Nanobody design against a GyrI-like domain-containing protein from Bacilli

Target sequence: MEPRMTEREAFRIIGIKKSFHFDDEFGQSKEIHRFWRALDEDGTLDYLIGLSSGQIMGMIGATLSANEVTNQMDYLVAVEFKGNTPEDFIQHDVPAAKWAVFEVTGVVEEVVPQTWEKIYAQWLPTSDYELGDAPLLEVYKTRDPYSPKAKFEIWVPVK

Starting nanobody (VHH) sequence: QVQLQESGGGLVQPGGSLRLSCAASGLTFSKYIFGWFRQAPGKEREFVAMIRGSDGSTDYADSVKGRFTISRDNGKNTVYLQMDSLKPEDTAVYYCAALKPYRYGSSLLAKLDSWGQGTQVTVSS

Computed backbone of the complex, before any changes:
């Protein structure tokens, strides 16, 4: 699989952050899906989409940090945004970085995890790149991630 | 902590076979993805094959499909690469690698990469 390579200057994302504890036997996939669904059901996703401005169009799932010692991960459901951050939202400034962008089509529960596995197990080890310091991004390009026609981009910072 | 040790390389004629082994220690085998990679002099490292420790599912580079078979022995914490119908272009140092995926919905975290020291495979008449 071949990513699109792009460089971006720093940009802002805004949204709702949640920390997840993970273990190696039963991942936290149901917890992250439940988080997305709760934000959809209470209208937060629609509100965030309405604020969206910038180059990335769509909802963003951002992995801001992960700590393997404590088994905790900070995750942000966000949009790219230009302007003054509303009080109810967390602002995160994504640093300037080089990005490998992988385009993905299919049912989110199948294709996105499969793509991440191939990135880590096949692409990254055979590339000249290392992971960069910016967050890992999942960009949701279409409304229904459970459709077989759903489209995503996976943004991997590299250096 | 995680240690990988390859064996089974050597010199073989075109059309011949070799079986590489990768003994793994310091890990819970079912939680890792294991891969074989190769690098010829002056060339970039190339993916060969992978197997998931959890369910044994596999994937292969197109250049080796139908000729190479990756397998595992959970009782011995060992991954194998059976290489049949070898060609001169298969000549390379072969590396075993282990990656620990974190399966969290649609998100996956960076993983510890562990590599073996490599074993030479030479296909020459």
């Amino acid at each position: 699989m071949e990513p699109r390579m792009t460089e971006r200057e720093a940009f802002r994302i805004i949204g709702i952050k949640k920390s997840f504890h993970f273990d190696d036997e039963f991942g936290q996939s149901k917890e992250i899906h439940r988080f997305w669904r709760a934000l959809d059901e209470d209208g937060t996703l629609d509100y965030l989409i309405g604020l969206s401005s910038g180059q990335i169009m769509g909802m963003i799932g951002a992995t801001l940090s992960a700590n393997e010692v404590t088994n905790q991960m900070d995750y942000l459901v966000a949009v790219e945004f230009k302007g003054n951050t509303p009080e109810d939202f967390i602002q995160h400034d994504v640093p300037a970085a080089k990005w490998a962008v992988f385009e993905v089509t299919g049912v989110v529960e199948e294709v996105v995890p499969q793509t991440w596995e191939k990135i880590y197990a096949q692409w990254l080890p055979t590339s000249d790149y290392e992971l960069g310091d910016a967050p890992l991004l999942e960009v949701y390009k279409t409304r229904d991630p459970y459709s077989p026609k759903a489209k995503f981009e996976i943004w991997v910072p590299v250096k | 902590q995680v240690q990988l040790q390859e064996s089974g390389g050597g010199l073989v004629q075109p059309g011949g076979s070799l079986r590489l082994s990768c003994a793994a220690s310091g890990l819970t085998f079912s939680k890792y993805i294991f891969g074989w990679f190769r690098q010829a002099p002056g060339k970039e490292r190339e993916f060969v094959a992978m197997i998931r420790g959890s369910d044994g599912s596999t994937d292969y580079a197109d250049s080796v499909k139908g000729r190479f078979t990756i397998s595992r022995d959970n009782g011995k914490n060992t991954v194998y690469l059976q290489m049949d119908s070898l060609k001169p272009e298969d000549t390379a140092v072969y590396y075993c690698a282990a990656l620990k995926p974190y399966r969290y919905g649609s998100s996956l975290l960076a993983k510890l990469d562990s590599w073996g020291q490599g074993t030479q495979v030479t296909v020459s008449s």

The site centres on a helical stretch of the target that includes Glu117, Tyr120, Gln122 and Pro125. The starting binder meets it with framework residues and all three CDR loops, and CDR3 also reaches the target's Phe22, Ile32 and Glu138. Numbering runs sequentially along each chain rather than by an antibody scheme.

All structures and outcomes here are computed from models of the interface, and none is measured. Each step makes one or more swaps in the incumbent, the best binder so far, and is compared with it.

Step 1. The predicted effect on affinity of aspartate 59 to isoleucine is strongly detrimental. The binder's Asp59, in CDR2, hydrogen-bonds to the target's Gln122. An isoleucine side chain cannot make that bond, and the variant cannot be placed reliably on the target. This suggests that the polar contact helps anchor the binder. The swap is dropped.

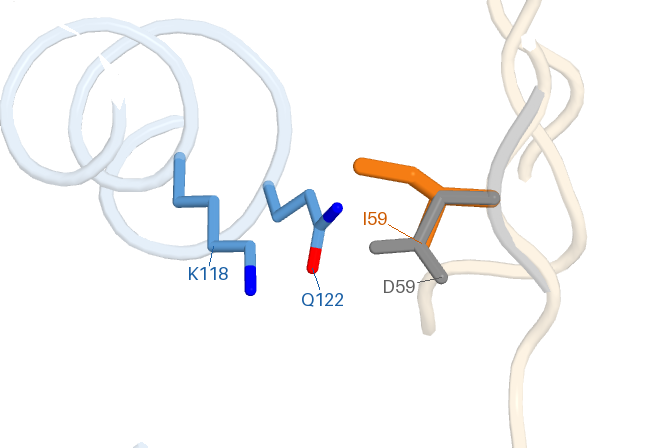
Aspartate 59 to isoleucine, overlaid on the earlier pose near Lys118 and Gln122, with the old side chain gray, the new one orange and target residues blue. The close-ups each come from a single predicted structure, whose polar contacts are dashed; the discussion ignores those that don't recur across predictions.

Step 2. With lysine 31 to arginine and aspartate 59 to tryptophan, predicted affinity goes down. The binder's Lys31, in CDR1, has no consistent partner, while Trp59 puts a bulky ring in place of the carboxylate that bonds to the target's Gln122. The model again finds no dependable binding position. Step 1 makes position 59 the likelier cause, though the swaps are not separated. Neither is kept.

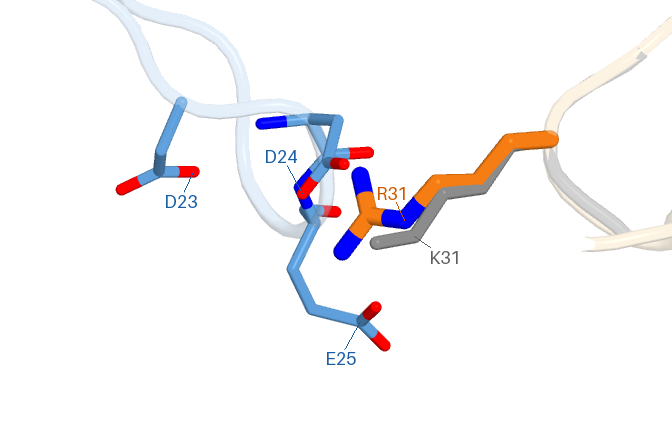
Lysine 31 to arginine, overlaid on the earlier pose near the target's Asp23, Asp24 and Glu25.

Step 3. Once serine 107 to aspartate and lysine 111 to glutamine are in CDR3, affinity is expected to be about unchanged. Ser107 hydrogen-bonds to the target's Glu138, whereas Asp107, which shares the glutamate's charge, only grazes the target's Phe22. Gln111 sits more closely against the target's Tyr120 than the lysine does, and the binder's Ala110 gains a backbone hydrogen bond there. The binder's Tyr102 and Tyr104 each give up some packing. Gains and losses appear to cancel, and the incumbent stays.

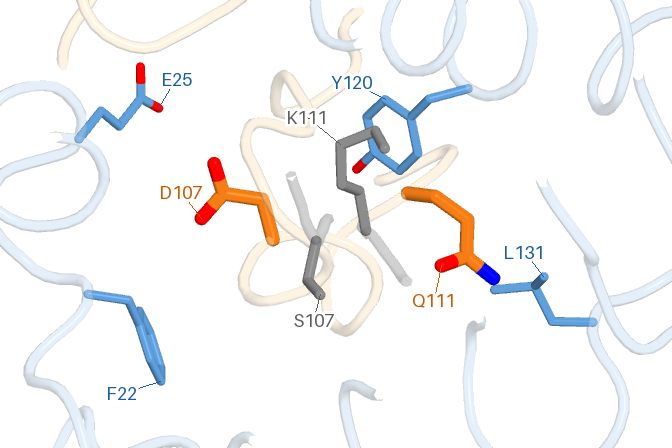
Serine 107 to aspartate and lysine 111 to glutamine, with the old binder overlaid on the new pose near the target's Phe22, Glu25, Tyr120 and Leu131.

Step 4. Tyrosine 104 to phenylalanine and serine 107 to isoleucine likely make a better binder than the incumbent, by prediction. Tyr104 lies against the target's Gln28 and Ile32; without the hydroxyl, the ring settles among Phe20, Phe22, Ile32 and Met73. Ile107 trades the serine's hydrogen bonds for packing on the target's Tyr75 and Glu138. The binder's framework Arg45 also gains a hydrogen bond to the backbone of the target's Pro125. Better burial of a hydrophobic patch is a plausible explanation, and both CDR3 swaps carry forward.

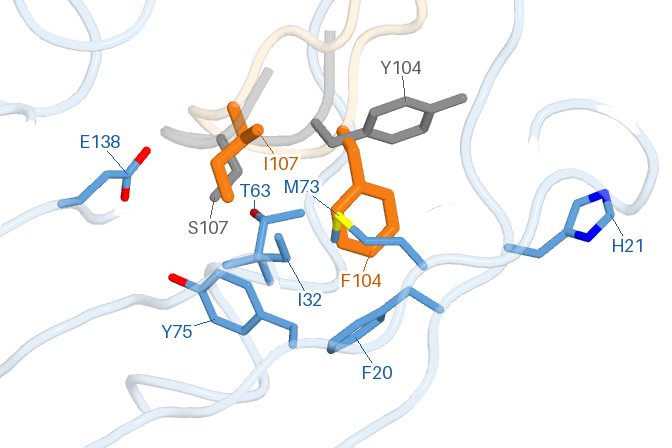
Tyrosine 104 to phenylalanine and serine 107 to isoleucine, with the target's Phe20, Ile32, Met73, Tyr75 and Glu138.

Step 5. Carrying methionine 50 to glutamate and serine 106 to lysine, the binder is predicted to be no different in strength from the incumbent. In CDR2, Met50 rests on the target's Glu117 and Gln122, while Glu50 brings a negative charge close to Glu117. Lys106 leaves the serine's place by the target's Val112 and Pro113, lies along Ile32, Met73 and Tyr75, and forms a salt bridge with Glu138. The pose shifts and the binder's Arg45 loses its hydrogen bond. Attraction and repulsion may offset each other. Neither swap is kept.

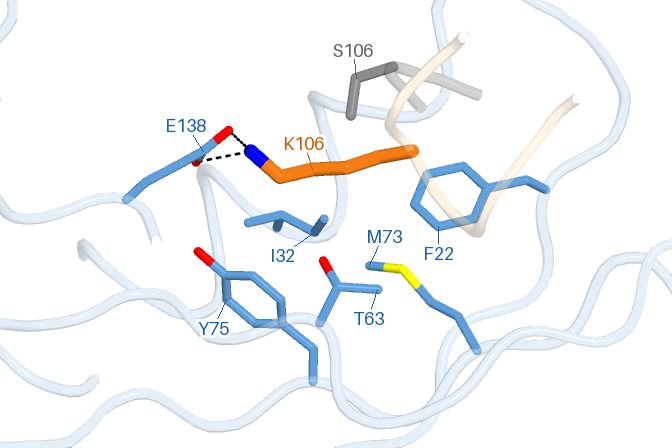
Serine 106 to lysine, with the old binder overlaid on the new pose near the target's Ile32, Met73, Tyr75 and Glu138.

Step 6. The computed effect on affinity of leucine 108 to valine and alanine 110 to glycine is beneficial. Leu108 contacts the target's Glu117 and Tyr120, and the shorter Val108 fits against Pro113, Trp116 and Glu117. Gly110 only brushes Tyr120, where the alanine makes firmer contact, and the binder's Leu112 now meets the target's Ala121. Trimming these side chains may let CDR3 seat better on the helix. Both swaps join the incumbent.

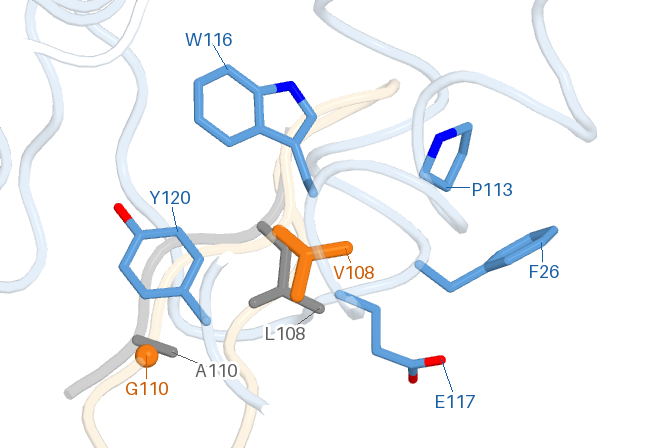
Leucine 108 to valine and alanine 110 to glycine, with the target's Pro113, Trp116, Glu117 and Tyr120.

Step 7. With glycine 105 to alanine and leucine 109 to tryptophan, predicted affinity falls. Both original CDR3 residues touch the target only lightly. Ala105 now presses on the target's Ile32, and Trp109 on Ala66 and Glu68. These added contacts do not explain the decline; lost flexibility or crowding in the loop might. Both swaps are dropped.

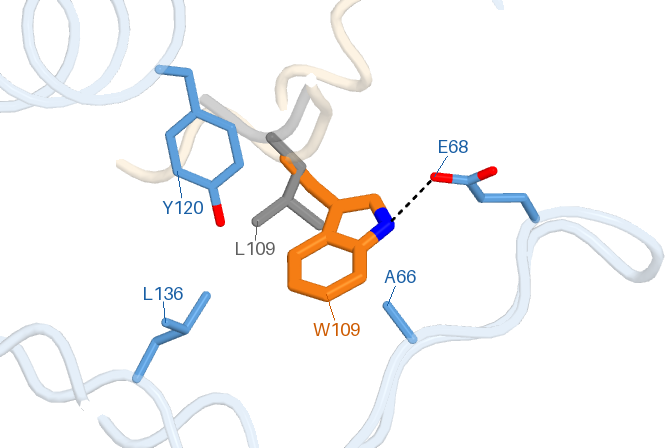
Leucine 109 to tryptophan, with the target's Ala66, Glu68, Tyr120 and Leu136.

Step 8. Once aspartate 59 to glutamine and leucine 109 to tryptophan are in the sequence, affinity is expected to be far lower. In the incumbent, Asp59 forms a salt bridge with the target's Lys118 as well as bonding to Gln122. Glutamine is longer and uncharged, and the variant has no trustworthy modelled pose. Trp109 still allows a pose in step 7, so suspicion falls mainly on position 59. The incumbent stands.

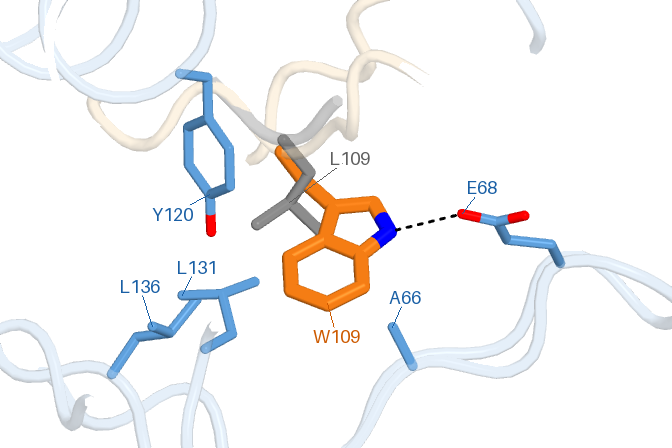
Leucine 109 to tryptophan, with the target's Ala66, Glu68, Tyr120, Leu131 and Leu136.

Step 9. Aspartate 59 to asparagine gives what is predicted to be a poorer binder than the incumbent. Asn59 is nearly the same shape and keeps the hydrogen bond to the target's Gln122, but the salt bridge with Lys118 goes. The binder's Met50 also slips off Gln122. Since this swap comes alone, it is the clearest sign that the negative charge itself matters. Asp59 stays.

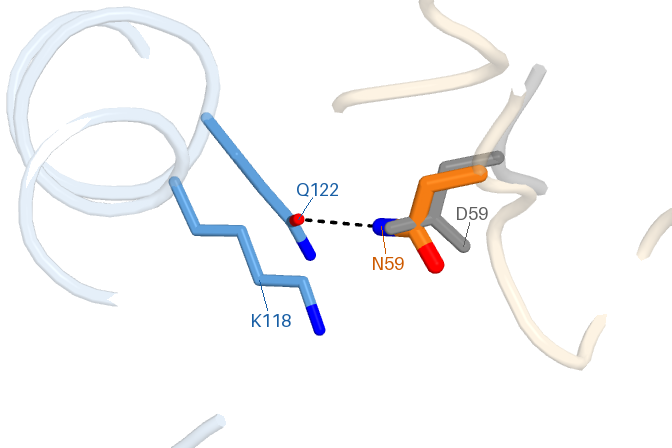
Aspartate 59 to asparagine, with the target's Lys118 and Gln122.

Step 10. Carrying isoleucine 33 to proline and aspartate 59 to tyrosine, the binder is expected to be much weaker than the incumbent. Ile33, in CDR1, leans on the target's Glu117, and proline could distort the backbone there. Tyr59 again removes the charge facing the target's Lys118. No reliable complex emerges, which fits the other swaps at 59 and leaves the proline's share unknown. Neither is kept.

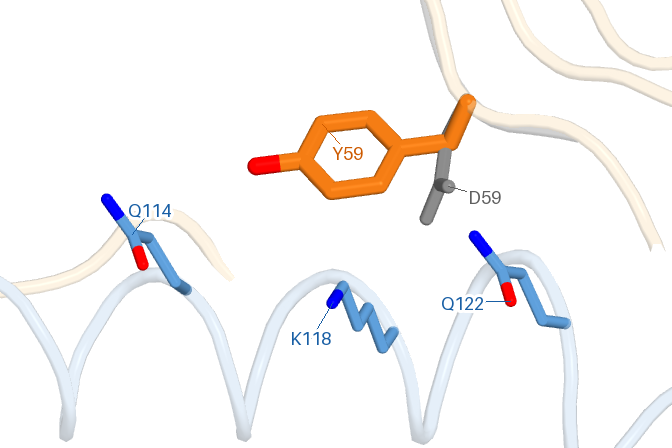
Aspartate 59 to tyrosine, overlaid on the earlier pose near the target's Gln114, Lys118 and Gln122.

Step 11. The modelled effect on affinity of glycine 110 to proline is strongly detrimental. Gly110 skims the target's Tyr120, and Pro110 finds no lasting contact. Nearby, the binder's Val108 comes away from the target's Pro113, and its Leu112 from Ala121. Proline restricts backbone angles, so it probably bends this part of CDR3 out of its fit with the helix. Gly110 stays.

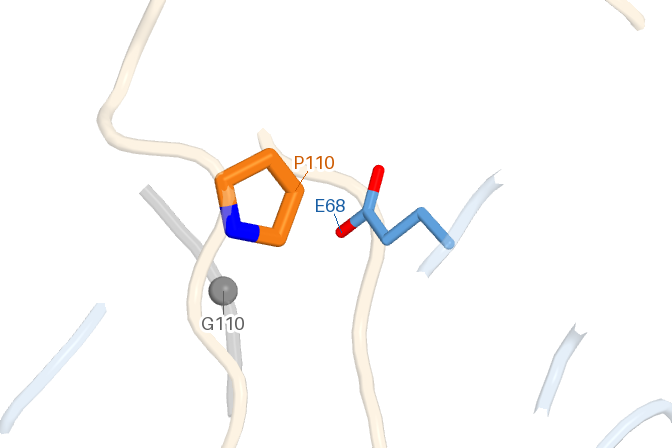
Glycine 110 to proline, with the old binder overlaid on the new pose near the target's Glu68.

Step 12. With valine 108 to threonine and leucine 109 to methionine, predicted affinity drops. Thr108 keeps the valine's contacts with the target's Trp116 and Glu117 but loses Pro113. Met109 sits more firmly than leucine on the target's Ala66 and Tyr120. A hydroxyl in place of a methyl may suit the largely nonpolar spot at 108 poorly, though either swap could be responsible. Both are dropped.

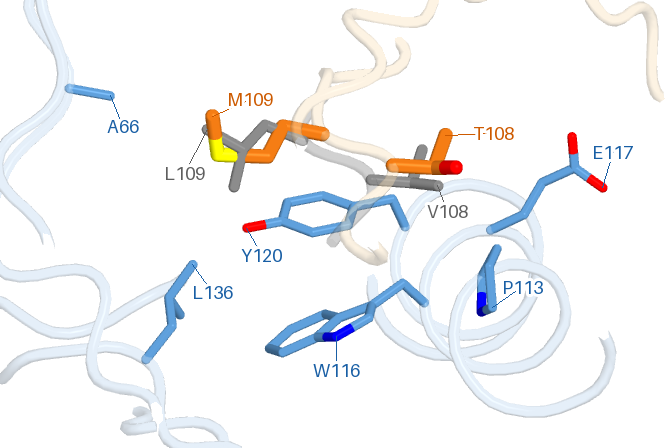
Valine 108 to threonine and leucine 109 to methionine, with the target's Ala66, Pro113, Trp116, Glu117 and Tyr120.

Step 13. Once proline 101 to isoleucine and serine 106 to asparagine are in CDR3, affinity is expected to be higher. Pro101 has no stable partner, whereas Ile101 reaches the target's Phe26. Position 106 moves from the target's Val112 to Pro113. The binder's Lys31 gains a salt bridge with the target's Asp24 and its Phe104 picks up Phe20, while some packing is lost elsewhere. The benefit may come from the loop resettling as a whole, and both swaps carry forward.

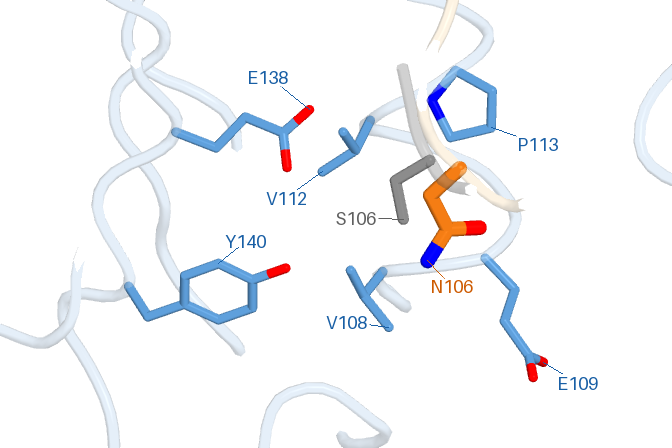
Serine 106 to asparagine, with the target's Val108, Glu109, Val112, Pro113 and Glu138.

Step 14. Phenylalanine 104 to tyrosine and glycine 110 to leucine are predicted to make a far poorer binder than the incumbent. Tyr104 keeps most of the ring's packing and adds hydrogen bonds to the target's Ser29 and Glu31, but loses Phe22. Leu110 presses on the target's Glu117 and Tyr120, while the binder's Leu99 and Val108 lose their hold on Tyr120, including a backbone hydrogen bond from Val108. The leucine may wedge the loop off the helix, though its effect is not isolated. Neither swap is kept.

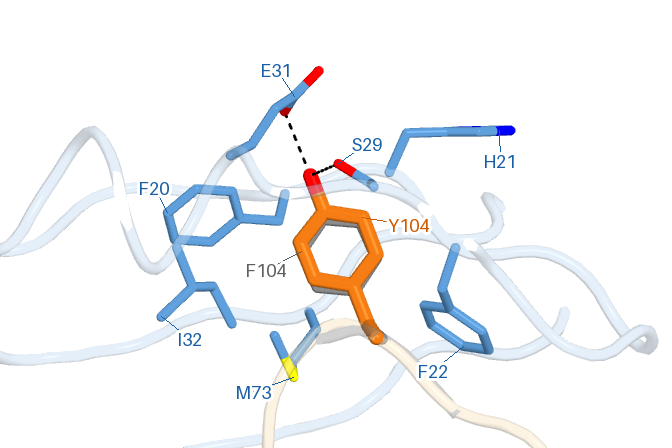
Phenylalanine 104 to tyrosine, with the target's Phe20, Phe22, Ser29, Glu31, Ile32 and Met73.

Step 15. Carrying leucine 99 to phenylalanine, the binder is predicted to be much stronger than the incumbent. Leu99, near the base of CDR3, lies on the target's Tyr120 and Ala121. Phe99 keeps that packing and extends to Pro125, with small rearrangements at the binder's Phe104 and Asn106. The broad ring probably covers this nonpolar face of the helix more fully. The swap is kept.

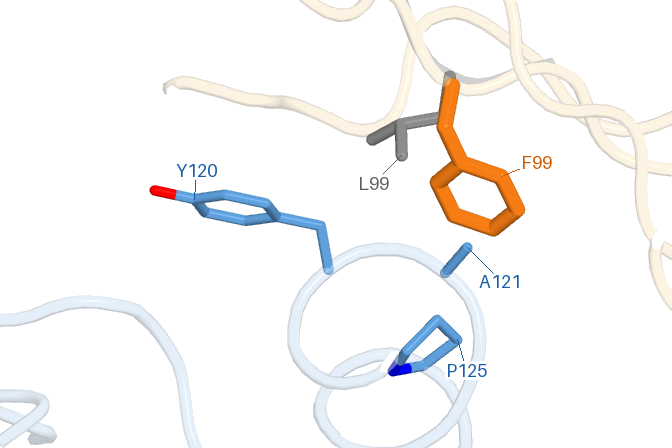
Leucine 99 to phenylalanine, with the target's Tyr120, Ala121 and Pro125.

The best design overall comes from step 15. It carries Phe99, Ile101, Phe104, Asn106, Ile107, Val108 and Gly110, all in CDR3. It is predicted to bind far better than the starting nanobody, and its interface is modelled with confidence.

Final sequence: QVQLQESGGGLVQPGGSLRLSCAASGLTFSKYIFGWFRQAPGKEREFVAMIRGSDGSTDYADSVKGRFTISRDNGKNTVYLQMDSLKPEDTAVYYCAAFKIYRFGNIVLGKLDSWGQGTQVTVSS

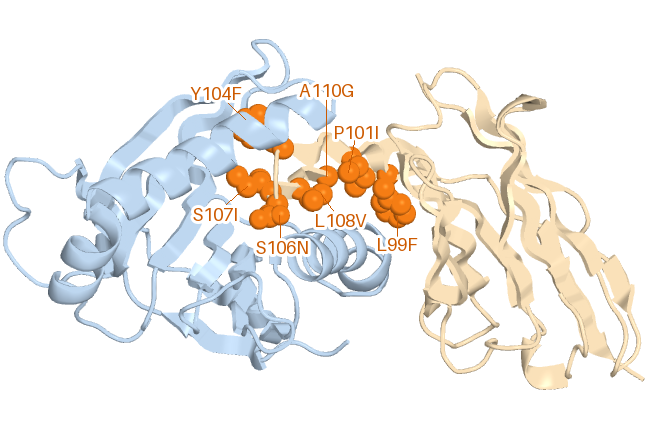
The whole final complex, with the target pale blue, the binder pale orange and the side chains that differ from the start as orange spheres.

For this target, the predictions favor a charged anchor beside well-fitted hydrophobic packing. The binder's position 59 wants aspartate, facing the target's Lys118 and Gln122, and position 99 wants an aromatic ring across Tyr120, Ala121 and Pro125. These have the most direct support from single swaps. Paired swaps favor nonpolar Phe104 and Ile107 on the patch around the target's Ile32 and Met73, a compact Val108 against Pro113 and Trp116, and glycine at 110. Ile101 and Asn106 are favored together, with less clear roles. The binder's Arg52 and Arg103 complement the target's Glu117, and its framework Phe37, Phe47 and Trp115 cover the helix from Gln122 to Thr126, though no swap tests these.

The predictions argue against removing the charge at binder position 59 or putting proline at 110. Less certainly, they disfavor bulk at 109 or 110 and a polar side chain at 108, even in designs that gain contacts.